Design review of a nanobody against a bacterial MIP18 family-like protein

The starting design is a 122-residue nanobody that sits against helices and adjoining loops of its target, a bacterial MIP18 family-like domain-containing protein. All structures here are modeled, and every binding effect is a prediction rather than a measurement.

Target: MINTETVLKALEDVVDPELGYSVVELGLIYRVKVEGKRVEIDFTLTSFGCPLADLLTADIEAAVRSLHPAAEPVTTLVWDPPWGPERMNEEARLDLGYPV

Starting design: EVQLVESGGRLVRTGGSLRLSCAASGRTSGIYYIGWFRQAPGKEREVVAAIYWSDGSPWHADFVKGRFTISRDNAKNTVYLQMNSLKPEDTAVYYCAAVARRSGGRGVSEYWGQGTQVTVSS

Modelled complex:
Amino acid sequence: MINTETVLKALEDVVDPELGYSVVELGLIYRVKVEGKRVEIDFTLTSFGCPLADLLTADIEAAVRSLHPAAEPVTTLVWDPPWGPERMNEEARLDLGYPV
Amino acid sequence: EVQLVESGGRLVRTGGSLRLSCAASGRTSGIYYIGWFRQAPGKEREVVAAIYWSDGSPWHADFVKGRFTISRDNAKNTVYLQMNSLKPEDTAVYYCAAVARRSGGRGVSEYWGQGTQVTVSS
């Protein structure tokens, strides 16, 4: 039962501890590709040099493994295109002070 | 927190049988599944079988093909791996691990036992 929808749902539980929103709500997940049990995830951070890369990688992979014992997460930290606040959902943008 | 203690690993002859036990304690209500993994010398750890905590549904890797059966005793919070028709290739350290919702919040944690050695002689 691994597909893009179930992966994104699991990733709602992966939280950026500085901002308090999930990686999905912040628009940090750039790509999800599922081939059987292999799950490719491209993600980014809100700024270059953020110390959270290892933490979020571990949490993303654990969330994917929670779906199935044979799940094989493959995570890649990417910087292109650069993240911007427009990628956040509307609720997170308003709460963090990015109107419009 | 989930704590896991494996037991039952020993030396057995080819063709023999062995049952491993994994006793779970602590906050077991948040467990998604408990699984058995193994690691032979010089090889990467691989998943063998797992059992989902909510409904007891088992899953087995193809390479054990009905030789191994995972089961659960709900009264004791214990997971078993019955291993039949053992081969020298099954020689490994066997670990149980729980994949569980992180206590007090969002996220997932993995808890590992210490491992138990299974050796299958020719």
């Amino acid at each position: 039962m691994i597909n893009t929808e179930t992966v994104l749902k699991a990733l709602e539980d992966v939280v950026d501890p500085e901002l308090g929103y999930s990686v999905v709500e912040l628009g940090l997940i750039y790509r999800v590709k599922v081939e059987g049990k292999r799950v490719e995830i491209d993600f980014t951070l809100t700024s270059f040099g953020c110390p959270l890369a290892d933490l979020l990688t571990a949490d993303i992979e654990a969330a994917v493994r929670s779906l199935h014992p044979a799940a094989e997460p493959v995570t890649t930290l990417v910087w292109d295109p650069p993240w911007g606040p427009e990628r956040m959902n509307e609720e997170a943008r308003l709460d963090l002070g990015y109107p419009v | 927190e989930v704590q896991l203690v494996e037991s039952g690993g020993r030396l057995v002859r080819t063709g023999g049988s062995l049952r491993l036990s994994c006793a779970a304690s602590g906050r077991t209500s948040g467990i998604y599944y408990i699984g058995w993994f193994r690691q032979a010398p010089g090889k990467e750890r691989e998943v063998v079988a797992a059992i989902y905590w909510s409904d007891g549904s088992p899953w087995h890797a193809d390479f054990v093909k009905g030789r191994f059966t995972i089961s659960r005793d709900n009264a004791k919070n214990t997971v078993y791996l019955q291993m039949n028709s053992l081969k020298p290739e099954d020689t490994a350290v066997y670990y149980c691990a729980a994949v569980a919702r992180r206590s007090g919040g969002r996220g997932v944690s993995e808890y590992w036992g210490q491992g138990t050695q299974v050796t299958v002689s020719s």

Numbering is sequential along each chain and follows no antibody scheme. The binder's Y33 (CDR1), V47 (framework), A50 and W59 (CDR2) gather around the target's loop residue P69. Binder Y32, V99 and V108 rest on the preceding helix at S66, while CDR3 forms salt bridges with the target's D13, D59 and R65. This design is the first baseline, the running best from which each mutant is made and against which it is judged.

The first mutant combines Y33T, Y52N and E110P. Binder Y33 hydrogen-bonds to the target's R65 backbone and lies against S66, H68 and P69. Binder Y52 hydrogen-bonds to the target's L67 backbone, and E110 pairs with target R65. Carrying these substitutions, the binder is predicted to attach far less firmly. No reliable pose emerges. Losing both rings plausibly empties the interface, though proline could also distort CDR3.

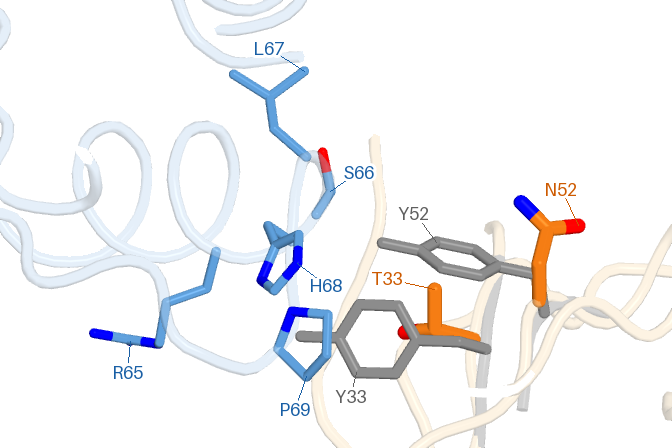
Y33T and Y52N are overlaid on the baseline pose beside target R65 to P69, with old side chains gray, new ones orange and target residues blue. Here and below, any dashes link polar atoms that lie close in one sampled model; the description keeps to bonds found in a majority of the models.

W59M, R106Q and E110S replace the indole covering target H68, P69 and A70, an arginine that hydrogen-bonds to the target's E12 backbone and touches D13 and V15, and the partner of target R65. Together, these changes sharply decrease predicted affinity. The binder's placement becomes uncertain, so the cost cannot be traced to any one of them.

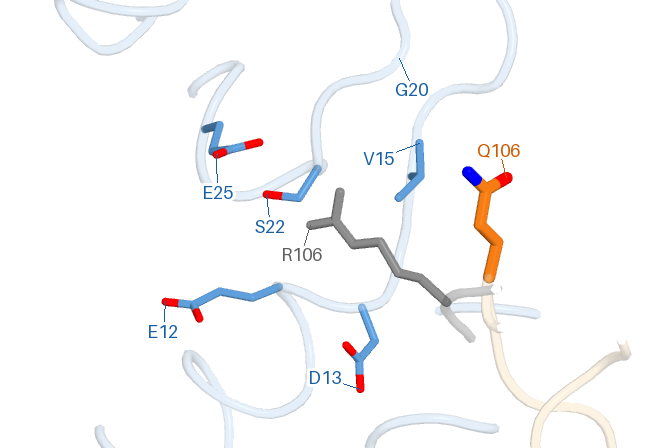
R106Q is shown near target E12, D13 and V15.

Y33H and Y52R change the tyrosines bonded to the target's R65 and L67 backbones, while V108S changes a valine lying on target A62, A63 and S66. Where these are made, computed affinity falls steeply. The model finds no dependable arrangement, perhaps because too much nonpolar surface is gone.

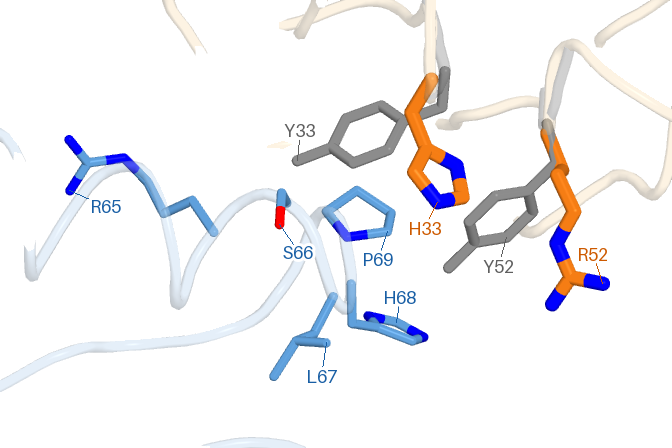
Y33H and Y52R are overlaid on the baseline pose beside target R65 to P69.

R101K, G107I and S109T all lie in CDR3. R101 forms a salt bridge with target D13, G107 bonds to it backbone to backbone, and S109 has no lasting contact. Bearing these substitutions, the binder is expected to bind much less strongly. K101 only grazes D13, I107 lies against target D59, and binder R102 loses its bridge to D59, although W59 gains a hydrogen bond to target H68. A branched side chain in place of glycine may reshape the loop, but that effect is not isolated.

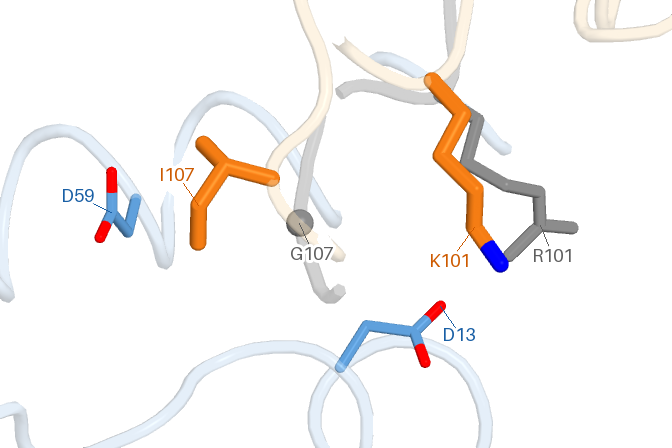
G107I and R101K are shown with target D13 and D59.

V99F and V108I enlarge the valines resting on target S66, and R101K shortens the partner of target D13. The modeled complex suggests that this set greatly loosens binding. K101 keeps the salt bridge, F99 adds contact with target R65, and I108 reaches D13. Binder Y32 gains a hydrogen bond to D13, while R106 loses its bond to target E12. These contacts do not readily explain so large a drop, though crowding against the helix is possible.

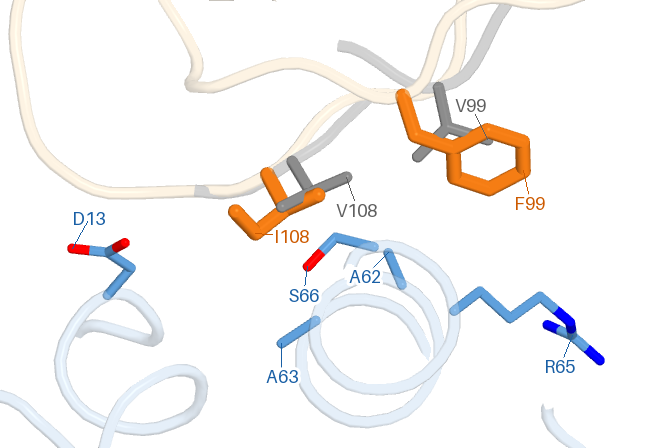
V108I and V99F are shown with target D13, A62, A63, R65 and S66.

Y32W, V99T and V108I each alter a side chain touching target S66. Carrying them, the binder is expected to attach far less firmly, and its position is unresolved. V108I is shared with the previous mutant, which makes it a suspect without establishing its role.

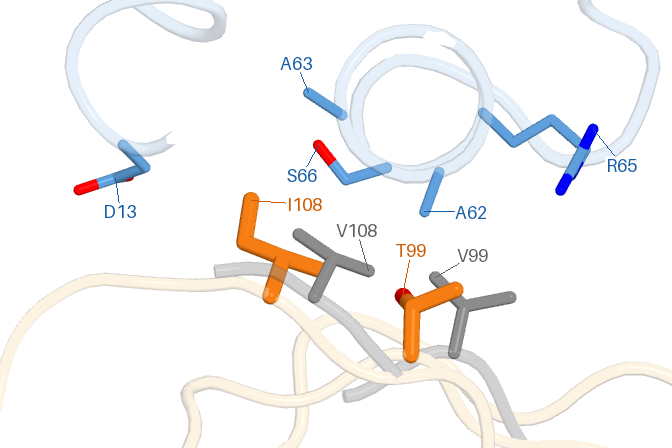
V108I and V99T are shown with target D13, A62, A63, R65 and S66.

Y33W, W59S and R102N change the aromatics around target P69 and the arginine paired with target D59. Within the binder, these changes decrease predicted affinity, though less severely than the preceding sets. W33 keeps the bond to the target's R65 backbone and still touches S66 and P69, but S59 merely brushes target H68 and N102 has no stable partner. Binder R106 loses target E12 and V108 loses target S66, despite gains at Y32 and E110. The missing indole and salt bridge are plausible causes.

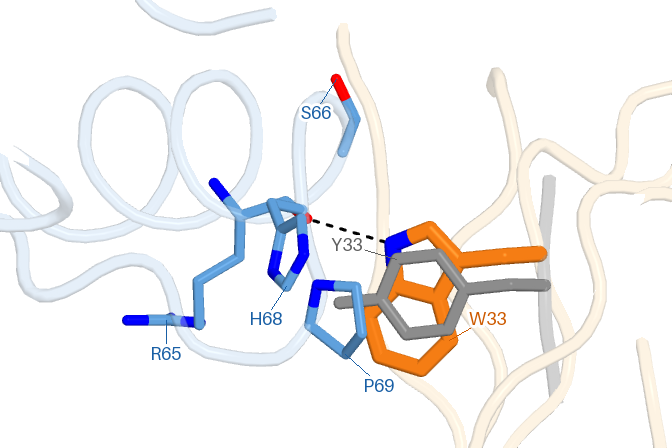
Y33W is shown with target R65, S66, H68 and P69.

Y52T, alone, replaces the tyrosine bonded to the target's L67 backbone. Where it is made, predicted affinity clearly slips. T52 makes no sustained contact, suggesting that threonine is too short to reach the target even though it also has a hydroxyl.

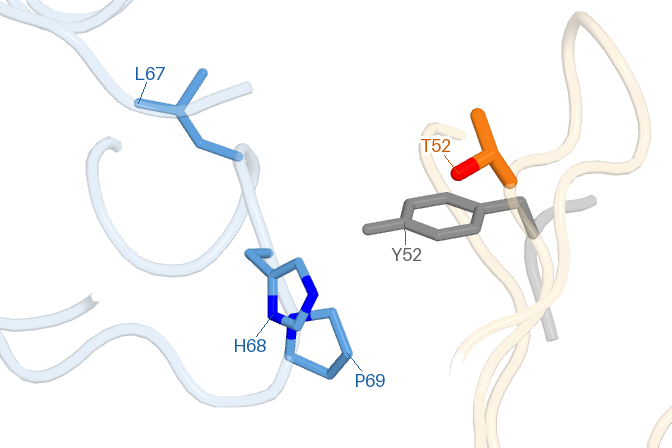
Y52T is shown with target L67, H68 and P69.

A50Y puts a ring where a methyl group meets target P69. Bearing this substitution, the binder is predicted to bind much less strongly. No convincing complex forms, probably because tyrosine fills the space that the proline needs.

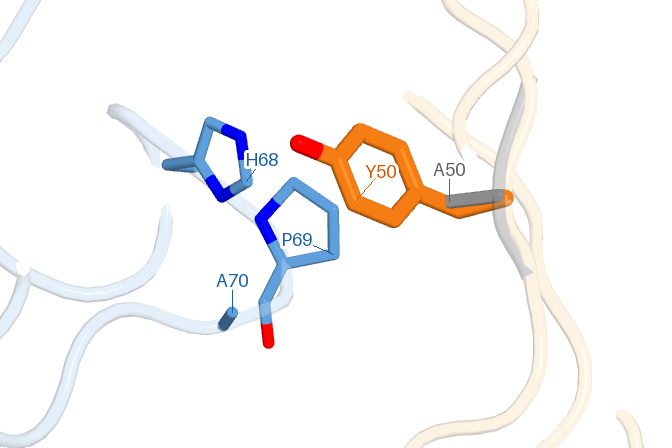
A50Y is overlaid on the baseline pose beside target H68, P69 and A70.

Y33E, Y52F and E110D alter the hydrogen-bond donors to the target's R65 and L67 backbones and shorten the acid paired with R65. The modeling suggests that they greatly loosen binding, leaving no trustworthy pose. A charge in place of the ring at 33 could be costly, but the three effects cannot be separated.

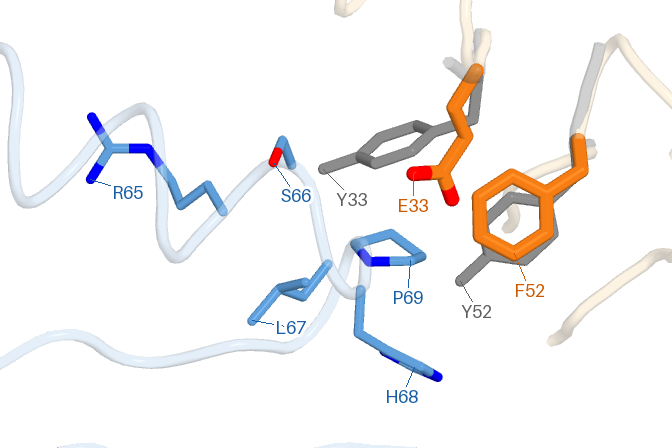
Y33E and Y52F are overlaid on the baseline pose beside target R65 to P69.

Y52H, R106N and E110A change the residues facing target L67, the E12 to V15 stretch and R65, respectively. Carrying them, the binder is predicted to attach much less firmly. Its docking is too uncertain for contacts to supply a reason.

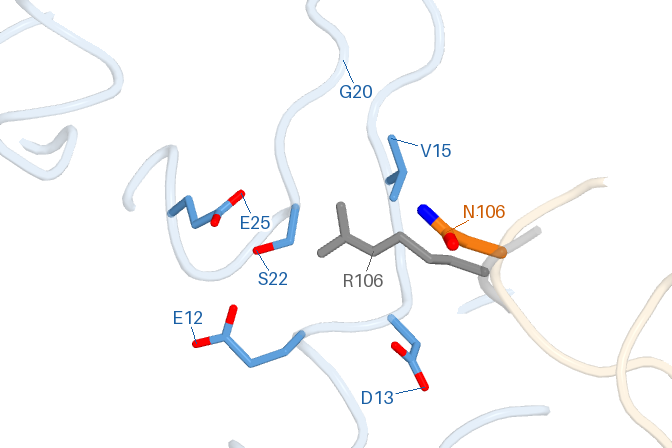
R106N is overlaid on the baseline pose near target E12, D13 and V15.

Y52K, R102K and R106W replace the partners of target L67, D59 and E12, respectively. These changes strongly decrease computed affinity, again without a settled pose. Lysine may be a poor substitute for the ring at 52, though either CDR3 substitution could contribute.

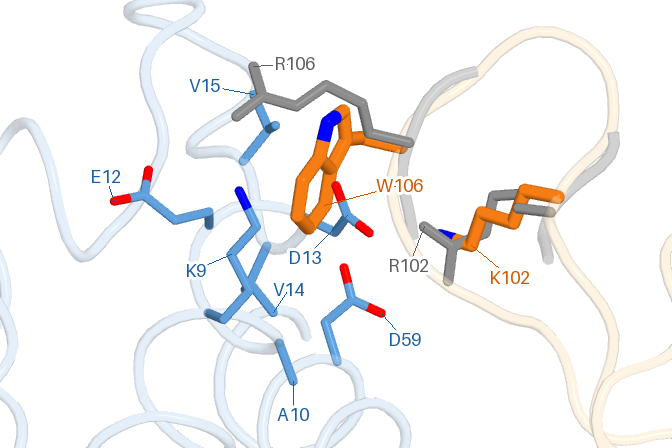
R106W and R102K are overlaid on the baseline pose near target E12, D13, V15 and D59.

Y52F, R106H and V108T remove the hydroxyl bonded to target L67, shorten the residue reaching target E12, and add polarity where valine meets target A62, A63 and S66. Where these are made, predicted affinity climbs, and this mutant replaces the starting design as the baseline. F52 lies against target H68 and P69. H106 hydrogen-bonds to target D13 while still touching V15, the binder's G107 backbone gains a further bond to D13, and T108 rests on target A62. Ring packing and a better fit around D13 may explain the gain, but the credit belongs to the set.

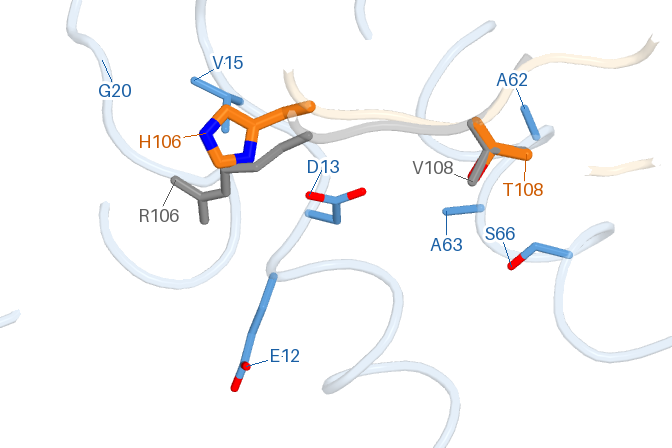
R106H and V108T are shown with target E12, D13, V15, A62, A63 and S66.

E110T, made on that baseline, replaces the glutamate bridging to target R65. The modeled complex suggests that it tightens binding, and it is carried forward. T110 has no persistent target contact, and binder V47 loses touch with target A70, so the contacts do not explain the gain. An exposed salt bridge is often worth little, and threonine may better suit the base of CDR3.

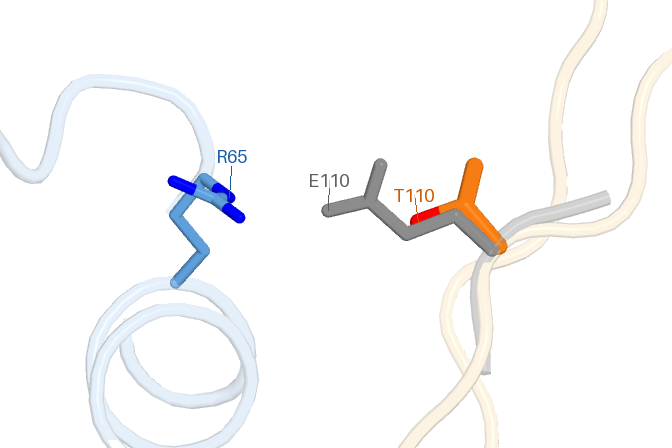
E110T is shown with target R65.

Y33R replaces the tyrosine that bonds to the target's R65 backbone and covers S66, H68 and P69. Carrying it, the binder is expected to attach far less firmly than the updated baseline. The model cannot place it with any certainty. A flexible cation probably cannot reproduce the ring's fit and may be repelled by R65.

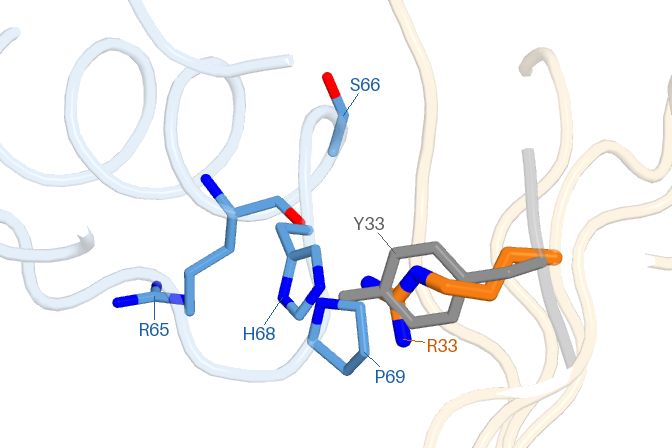
Y33R is overlaid on the baseline pose beside target R65, S66, H68 and P69.

Y33N puts a small amide in place of that same ring and hydroxyl. This change greatly decreases predicted affinity. N33 still bonds to the target's R65 backbone and touches P69, but it leaves S66 and H68, and the binder shifts. Binder V47 and W59 come off P69, and H106 loses its bond to target D13. The hydrogen bond alone thus seems insufficient, with the ring helping to seat the whole interface.

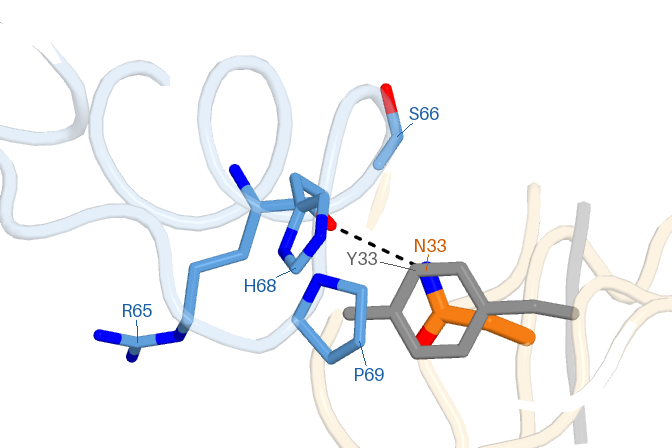
Y33N is shown with target R65, S66, H68 and P69.

The best design overall carries Y52F, R106H, V108T and E110T. It is predicted to bind far better than the starting design, with a confidently modeled interface.

Final design: EVQLVESGGRLVRTGGSLRLSCAASGRTSGIYYIGWFRQAPGKEREVVAAIFWSDGSPWHADFVKGRFTISRDNAKNTVYLQMNSLKPEDTAVYYCAAVARRSGGHGTSTYWGQGTQVTVSS

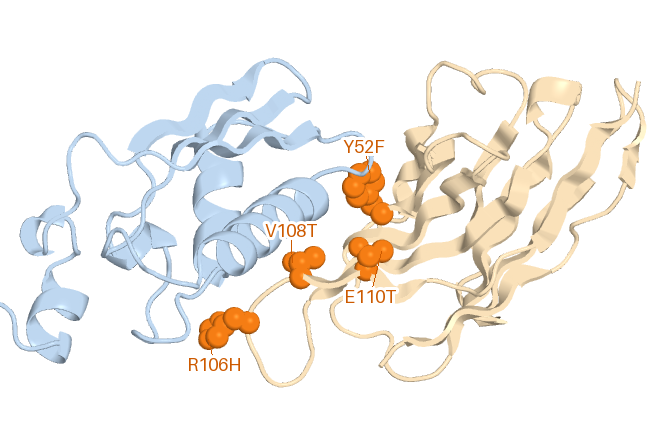
The whole final complex shows the target in pale blue and the binder in pale orange, with side chains that differ from the start as orange spheres.

The predictions favor an aromatic cradle around the target's H68, P69 and A70, built from binder Y33, F52 and W59, with V47 alongside and a small residue at 50. Single substitutions give the firmest support to tyrosine at 33, alanine at 50 and something larger than threonine at 52. Against the target's helix from A62 to S66, they favor Y32 with compact residues such as V99 and T108. Toward the acidic residues, they favor R102 at target D59, and H106 and G107 at target D13, although the evidence for these positions and for W59 comes from combined substitutions. At binder position 110, threonine is preferred to the salt-bridging glutamate. The predictions argue against giving up the rings at 33 or 52 and against bulk at 50, and more tentatively against shrinking 59 or enlarging 99, 107 or 108.